The starting design is a 67-residue minibinder that lays its β-strands against loops and a helix of its target, an SMI1/KNR4 family protein from Micromonosporaceae. Nothing here is measured: the structures and all effects on binding are a model's predictions.

Target: MMDLPAGVLSRRALSFVRAHGQRKPSNRAQRFAEQWIKQGLDRALVQQAIDYERRWGDLYLPPSVLYNGGPKYLGPDLLVGRWSDGGYIEAGPARFSVSYDFLLGPDGAFGIGDIEFIPLYASVEGWIESLALENEVRSVANEIRKLRGPEVSSLDFSAMLPFPGIPGLSESWLMDDGQIVFVSRGISLISGHLDDVVAIVYSGIPDREASLGLWSS

Starting binder: MKRYIILLRNRKTGDDNWFFLPVGDPEHSYRFEGNTLIVYDLKRGRLQRHPFSFNEYELIRLERKDD

Modelled complex:
């Protein structure tokens, strides 16, 4: 039976993790803590990595539709003290190290790191919630459209509301009558090109009241 | 920092694969081999080879971005 932190995920995300997740704790951060401290890493940063591993370590989830699939699994293989605003810990290993790293920032934001850190969601739970929401809306949407760059400008955001419970930063989950719209800006912020903004429109979703589980979680 | 920006799009799914490779780093690099783009990645002391066949992937962008 998979152990999960109590009370931190929505019912949707908890169901998603139990149905599609796999977890085999390795205690890697705990085993390497003395080595990291000996290498000069801050004790508070090492403790943060241990705490993160305890909560979410070695959790394998289905790949994200973006970010080269997202991390292979959650958990720190490496601590990263790259930027002057504090230490960063690895959120999970990238499927390709030749891209960007997946990191937790000093304030707990989940994001990607290259030349700089780009926060995607306010927390790792936000990342998990995004995977769960995408999984659910993919299963109920009548049509899925991917829009890129200037095509994203064709969307009318004036009537859309933030989807509750997913604290996106560069990433926005929006809802409208019968639609979920996901706007992703993280790659655009790394590449420096506005044309790299992506949106995914999930439409033909059953009436909001009939789909209350999607909107109320 | 000088980087290659590479975008490979899966022809079947439309999913995008992004790579940001430092210029002049043979351990994190790319090359063409026939009808395939190969991305090299040093991981845990081993150089790994990730082939992207143009039968399966469309090369959307290969750009050198200087400072």
């Amino acid at each position: 039976m998979m152990d999960l932190p109590a009370g931190v995920l929505s019912r949707r995300a908890l169901s998603f993790v139990r149905a599609h997740g796999q977890r085999k704790p390795s205690n890697r951060a705990q085993r390497f803590a003395e080595q990291w401290i000996k290498q000069g890493l801050d004790r508070a940063l090492v403790q943060q990595a241990i705490d993160y591993e305890r909560r979410w370590g070695d959790l394998y989830l289905p790949p994200s539709v973006l970010y080269n699939g997202g991390p292979k699994y959650l958990g720190p293989d490496l601590l990263v003290g790259r930027w002057s605003d504090g230490g960063y810990i690895e959120a999970g290993p990238a499927r390709f190290s030749v891209s960007y790293d997946f990191l937790l920032g000093p304030d707990g934001a989940f994001g990607i790191g290259d030349i700089e850190f780009i926060p995607l969601y306010a927390s790792v739970e936000g990342w998990i919630e995004s995977l769960a929401l995408e999984n659910e809306v993919r299963s109920v949407a009548n049509e899925i459209r991917k829009l890129r760059g200037p095509e994203v400008s064709s969307l009318d955001f004036s009537a859309m509301l933030p989807f509750p419970g997913i604290p996106g930063l560069s990433e926005s989950w929006l809802m409208d009558d019968g639609q979920i719209v996901f706007v992703s800006r993280g790659i655009s912020l790394i590449s420096g090109h506005l044309d790299d903004v992506v949106a995914i429109v999930y439409s033909g979703i059953p009436d909001r009241e009939a789909s209350l589980g999607l909107w109320s979680s | 920092m000088k980087r290659y920006i590479i975008l490979l799009r899966n022809r079947k799914t439309g999913d995008d694969n992004w790579f940001f490779l430092p210029v002049g780093d043979p351990e994190h690099s790319y090359r063409f081999e026939g009808n395939t783009l190969i991305v090299y990645d040093l991981k845990r002391g081993r150089l790994q080879r990730h082939p992207f066949s143009f039968n399966e992937y469309e090369l959307i962008r290969l750009e050198r971005k200087d400072d």

The binder's second strand runs through the middle of the interface. Its W18 and F20 rest against the target's I187, while F19 meets the target's F96 and V98. Around them, binder residues R3, D16, R44 and R61 form salt bridges with the target's D114, R148, D77 and D196, respectively. This design is the first baseline, and each step is made from the best design so far and compared with it. Substitutions are always in the binder.

The first step combines R3N and R9L. In the binder's first strand, R3 pairs with the target's D114, lies against I115 and hydrogen-bonds to the I190 backbone, while R9 rests on the target's R148 despite their like charges. The modelled interaction gets much weaker. The variant cannot be placed reliably, so its contacts are unknown, and either substitution could be responsible.

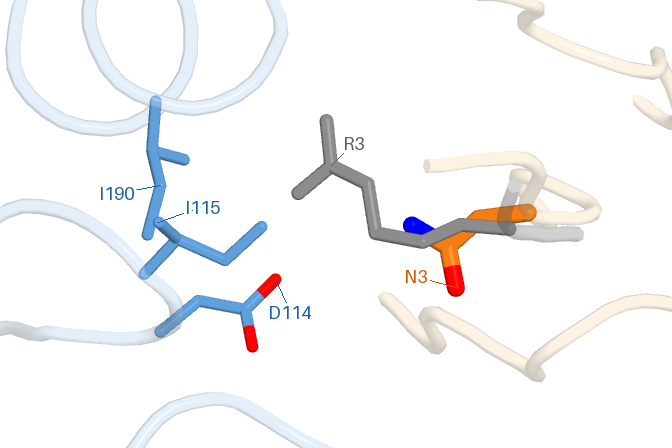
R3N near the target's D114, I115 and I190, with the old side chain in gray, the new one in orange and target residues in blue. Only one of the repeated predictions is pictured each time, with dashes for its possible hydrogen bonds; the text counts only contacts that most of the models share.

Next come F19Y and R44E. F19 sits against the target's F96 and V98, and R44, in a binder loop, pairs with the target's D77 while lying near its R28. The variant is predicted to bind far worse, and its position is uncertain. A hydroxyl in a nonpolar contact or an acid facing D77 could each be costly, but this step cannot separate them.

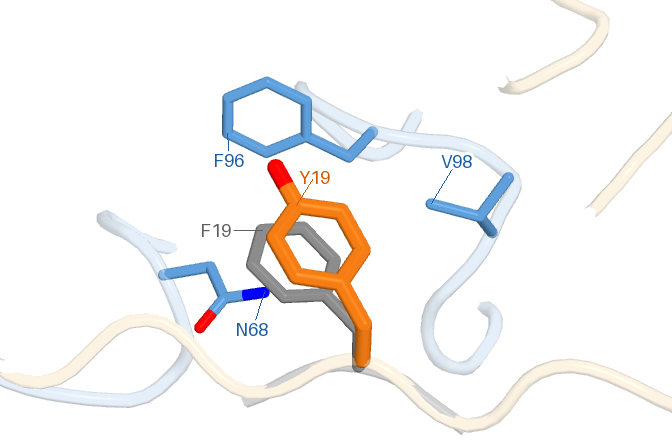
F19Y laid onto the baseline pose, beside the target's N68, F96 and V98.

R9K and K65R exchange one basic side chain for the other at both positions. R9 lies against the target's R148, and K65, in the binder's last strand, hydrogen-bonds to the backbone of the target's S191. Together they are predicted to diminish binding. R65 keeps that bond, whereas K9 finds no lasting partner and the binder's G14 loses its backbone hydrogen bond to R148. The contacts cast suspicion on position 9 without isolating it.

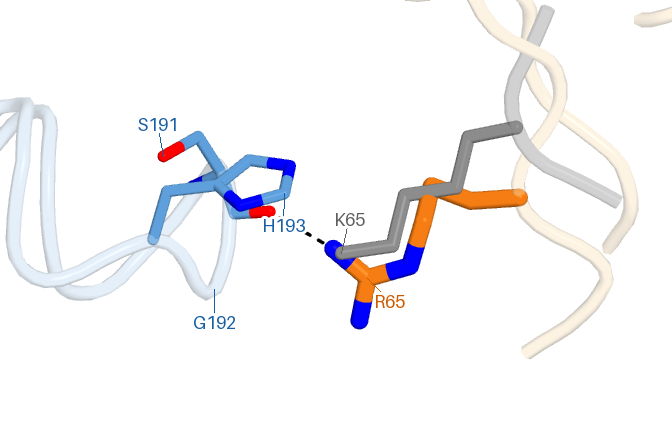
K65R with the target's S191, G192 and H193.

K43R changes a fourth-strand residue that only grazes the target's A94. Predicted binding is essentially unchanged. R43 brushes the target's E90, A94 and D101, and the binder's N17 gains contact with F96. The arginine forms no salt bridge with either acid, which may be why it adds nothing. The baseline keeps K43.

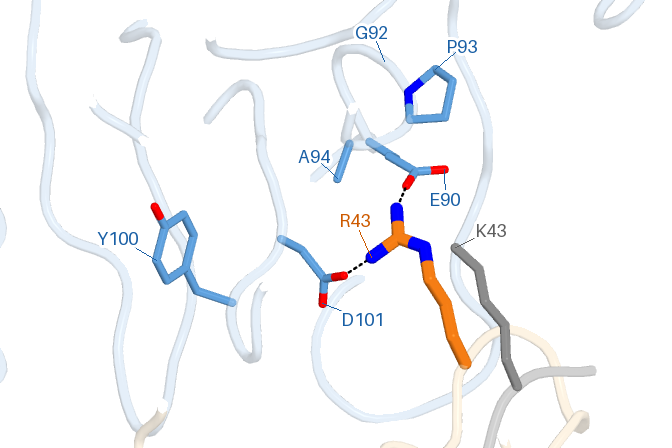
K43R near the target's E90, A94 and D101, with the old binder laid onto the new pose.

R61L puts a nonpolar side chain in the binder's last strand, where R61 forms a salt bridge with D196 on a target helix. The modelled interaction weakens sharply, and no dependable pose emerges. Leucine can offer the carboxylate neither charge nor hydrogen bonds, so this ion pair probably helps anchor the binder.

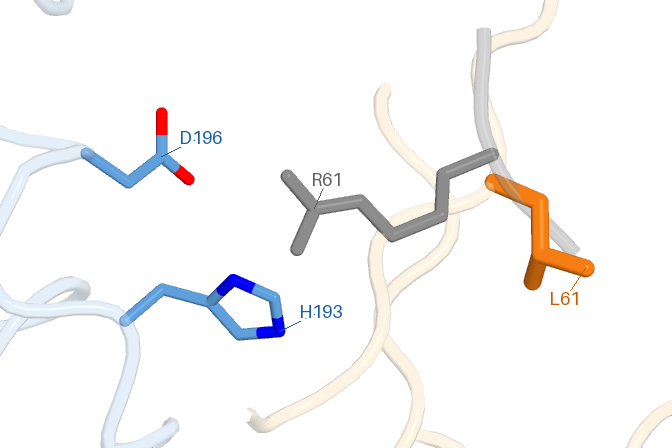
R61L beside the target's H193 and D196.

R9K now appears alone, replacing the arginine that leans on the target's R148. This variant is predicted to bind worse. K9 loses steady contact, and the binder's hydrogen bonds from G14 to R148 and from D41 to S97 disappear, although H50 gains one to S97 and E63 settles against H193. Arginines can stack their flat guanidinium groups despite carrying the same charge. Lysine retains the charge without that flat face, a plausible reason for the loss.

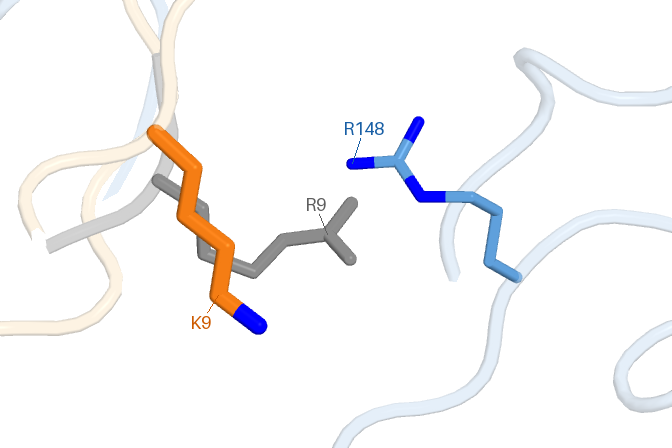
R9K next to the target's R148.

R3V places a small branched side chain where R3 touches the target's D114, I115 and I190 backbone. It is predicted to boost binding greatly and becomes the baseline. V3 keeps only the I115 contact, and the binder shifts. Its D16 backbone and N17 now hydrogen-bond to the target's N68, and N17 also bonds to the S97 backbone. The G14–R148 and D41–S97 hydrogen bonds go, as does F20's contact with the target's Y100. Valine suits both a β-strand and a nonpolar neighbour such as I115, and it may let the second strand seat better. The salt bridge to D114 appears dispensable.

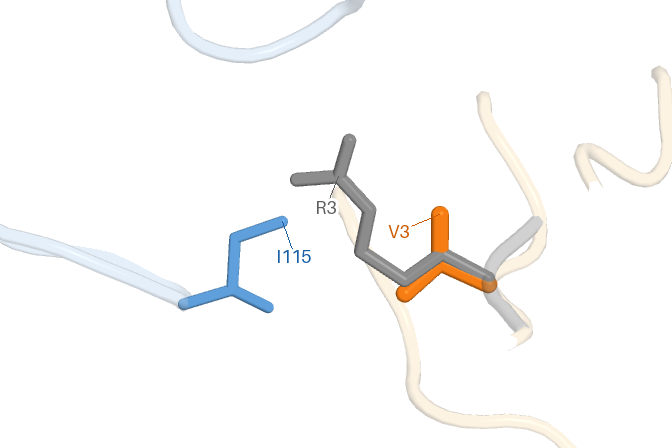
R3V against the target's I115, with the old binder laid onto the new pose.

The following step pairs F20D with R61K. In the shifted pose, F20 lies against the target's D114, I190 and S191 and makes a backbone hydrogen bond to S99, while R61 still pairs with D196. Predicted binding falls steeply, leaving no trustworthy arrangement to inspect. Aspartate would replace a large nonpolar ring with a negative charge near D114, and lysine may hold D196 less well than arginine, but their shares of the loss are unknown.

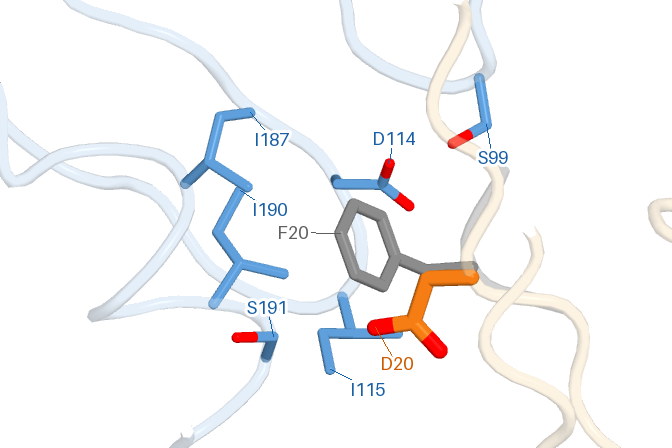
F20D laid onto the baseline pose, among the target's S99, D114, I187, I190 and S191.

D16N removes a charge from the binder's second strand with little change in shape. D16 forms a salt bridge with the target's R148 and a backbone hydrogen bond with N68. The modelled interaction gets weaker. N16 keeps the backbone bond but loses the salt bridge, and the binder's N17 lets go of N68, while R44 gains contact with the target's L79. The negative charge likely matters here, perhaps also by offsetting the repulsion between the binder's R9 and R148.

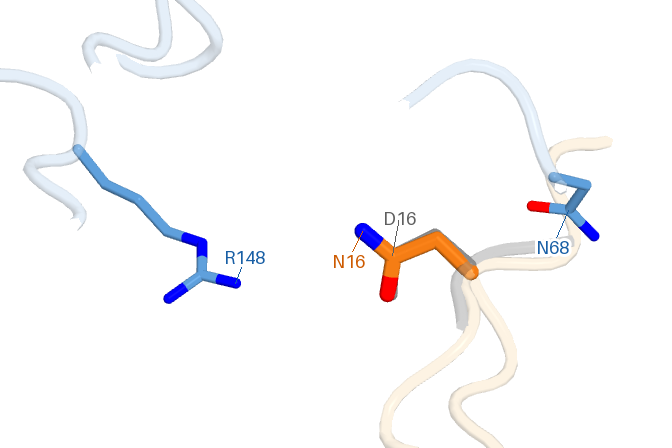
D16N with the target's N68 and R148.

F20Y and E63D go in together. F20 is nestled against the target's D114, I190 and S191, and E63 hydrogen-bonds to the target's H193. The pair is predicted to diminish binding severely, and the model cannot settle on a placement. The added hydroxyl might crowd the site around the ring, or the shorter acid might sit poorly in its strand. Neither explanation is tested separately.

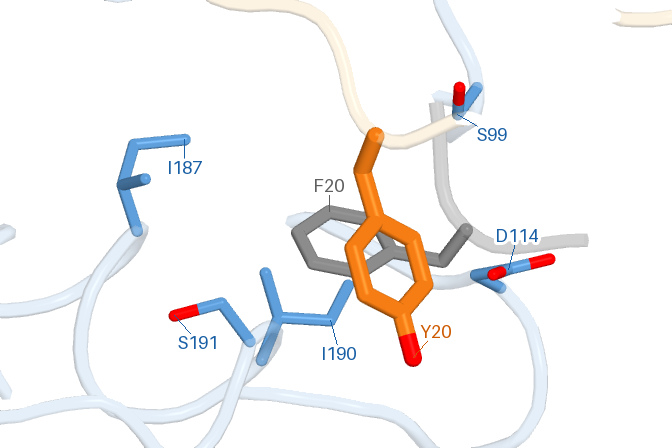
F20Y among the target's S99, D114, I187, I190 and S191.

R44E, on its own this time, reverses the charge of a loop residue that now forms salt bridges with the target's D77 and E90. The variant is predicted to bind much worse and has no reliable pose. Glutamate probably turns attraction to this acidic patch into repulsion. That could also account for the earlier loss with F19Y, leaving the effect of that tyrosine unresolved.

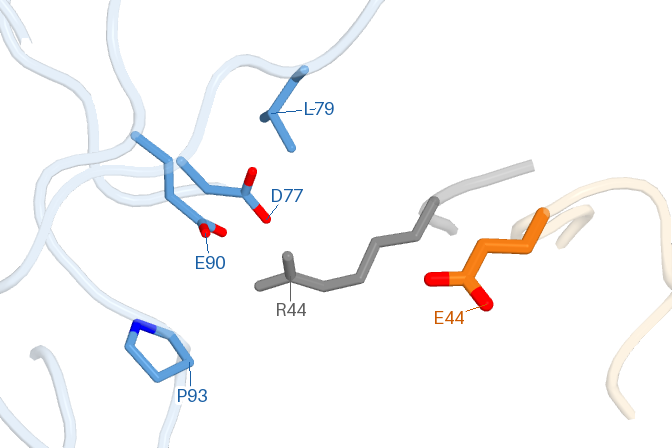
R44E laid onto the baseline pose, near the target's D77, L79, E90 and P93.

F19N and F20Y alter neighbours in the second strand. F19 lies along the target's S97, V98 and S99, while F20 meets D114, I190 and S191. The modelled interaction becomes far weaker, with the binder's location left in doubt. Both substitutions add polarity to the centre of the interface, and asparagine also gives up a ring, so poorer nonpolar contact is a reasonable guess. Neither can be blamed individually.

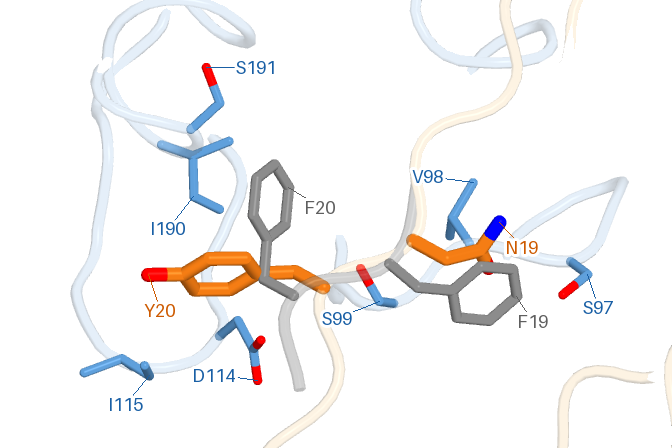
F19N and F20Y with the target's S97, V98, S99, D114, I190 and S191.

I5L moves the branch point of a first-strand side chain that rests against S191 on a target helix. Predicted binding holds about level. L5 makes the same contact, suggesting that either shape can fill this space. I5 stays in the baseline.

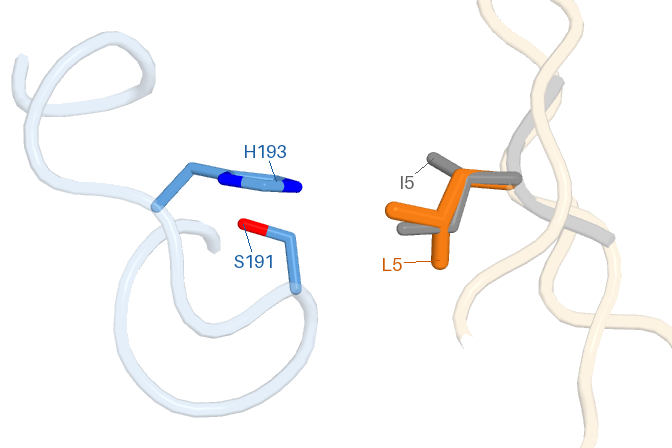
I5L beside the target's S191 and H193.

L8V and N17A shorten side chains in the first and second strands. L8 has no persistent contact with the target, whereas N17 hydrogen-bonds to the target's N68 and S97 backbone. The combination is predicted to bind far worse. V8 also stays clear of the target, and A17 only skims N68, S97 and V98. The missing hydrogen bonds are the visible explanation, though V8 could be affecting the binder's own fold.

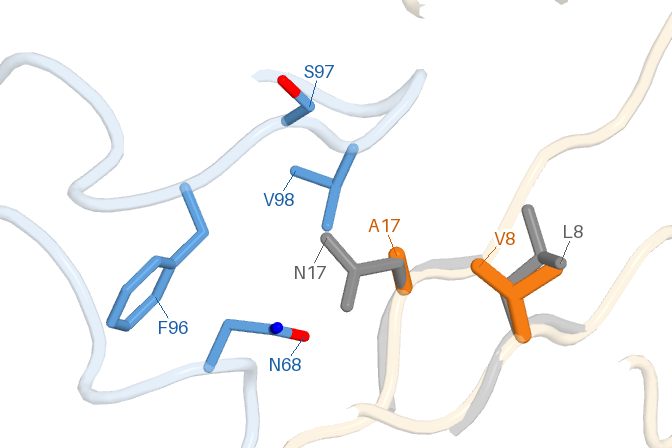
N17A, made together with L8V, near the target's N68, F96, S97 and V98.

F52Y adds a hydroxyl to a fifth-strand ring that makes only glancing contact with the target's S97. It is predicted to diminish binding greatly. Y52 just reaches the target's F96, and the binder's second strand loses hydrogen bonds from D16 to N68, N17 to S97 and W18 to S99, the last between backbones. G14 regains its bond to R148 and F20 meets I187. The hydroxyl may disturb how that strand sits, although the ring's own contacts do not explain so large an effect.

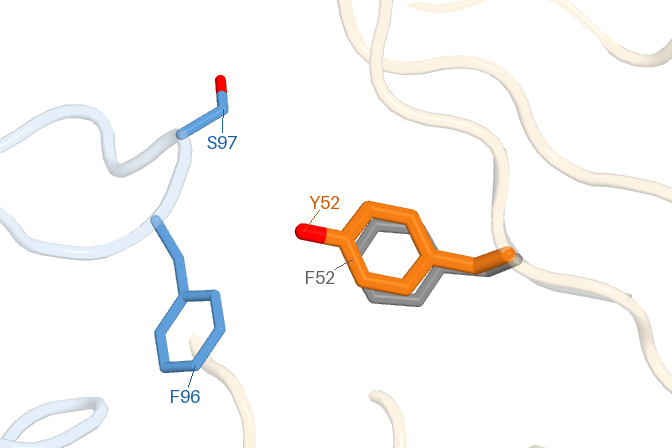
F52Y near the target's F96 and S97, with the old binder laid onto the new pose.

D41F and E63S each remove an acid. D41, in the fourth strand, is only loosely in touch with the target's V98 and S99, and E63 hydrogen-bonds to H193. The modelled interaction gets stronger, and both substitutions enter the baseline. F41 lies against the target's S97, while S63 has no regular partner. The binder's R44 gains contact with L79, and K43 no longer rests against S99. The ring may cover the target loop better, or less negative charge may suit the acids nearby. The gain belongs to the pair, and it suggests the bond to H193 is expendable.

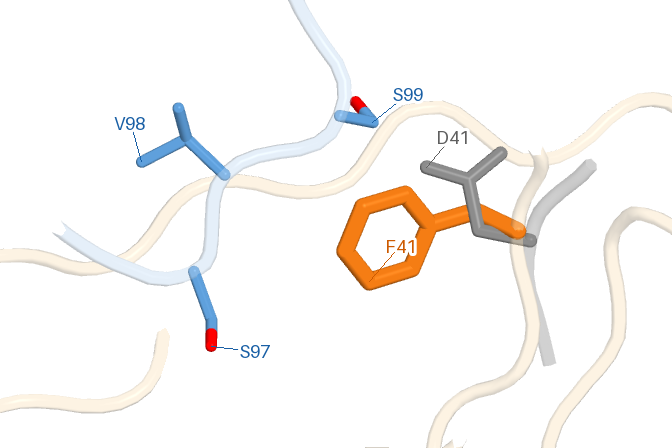
D41F along the target's S97, V98 and S99.

I5V trims a carbon from the side chain resting against the target's S191. The variant is predicted to bind worse, and V5 scarcely reaches that serine. Since leucine is tolerated here, reach seems to matter more than branching pattern.

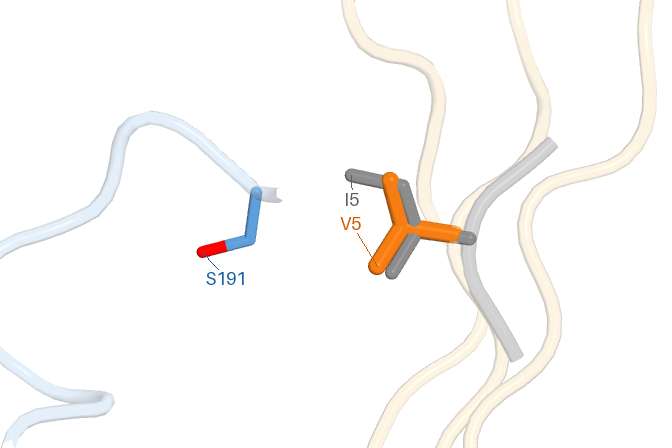
I5V next to the target's S191.

The best design overall carries R3V, D41F and E63S. It is predicted to bind far better than the starting design, and its interface is modelled with confidence.

Final binder: MKVYIILLRNRKTGDDNWFFLPVGDPEHSYRFEGNTLIVYFLKRGRLQRHPFSFNEYELIRLSRKDD

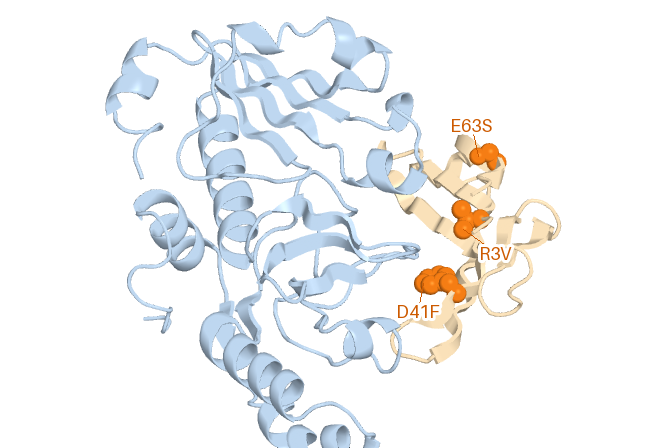
The final complex, with the target in pale blue, the binder in pale orange and the side chains that differ from the start as orange spheres.

The predictions favor a binder whose second strand lies along the target's S97–S99 loop, held by backbone hydrogen bonds from W18 and F20 and an amide side chain at position 17. Aromatic rings at binder positions 18 to 20 cover that loop and the target's I187, I190 and S191. Substitutions at 17, 19 and 20 appear only in pairs, so their individual requirements are less certain. Single substitutions support valine at binder position 3 against the target's I115, isoleucine or leucine at 5 to reach S191, and phenylalanine over tyrosine at 52. F41 and S63 are favored as a combination.

Around this centre, the predictions favor arginine at binder position 44 for the target's D77 and E90, arginine at 61 for D196, and both aspartate at 16 and arginine at 9 for R148. Position 43 accepts lysine or arginine. They argue against an acid at 44, loss of charge at 16 or 61, lysine at 9 and a shorter side chain at 5. Not every polar contact needs preserving, since the best modelled design does without the starting salt bridge to the target's D114 and the hydrogen bond to its H193.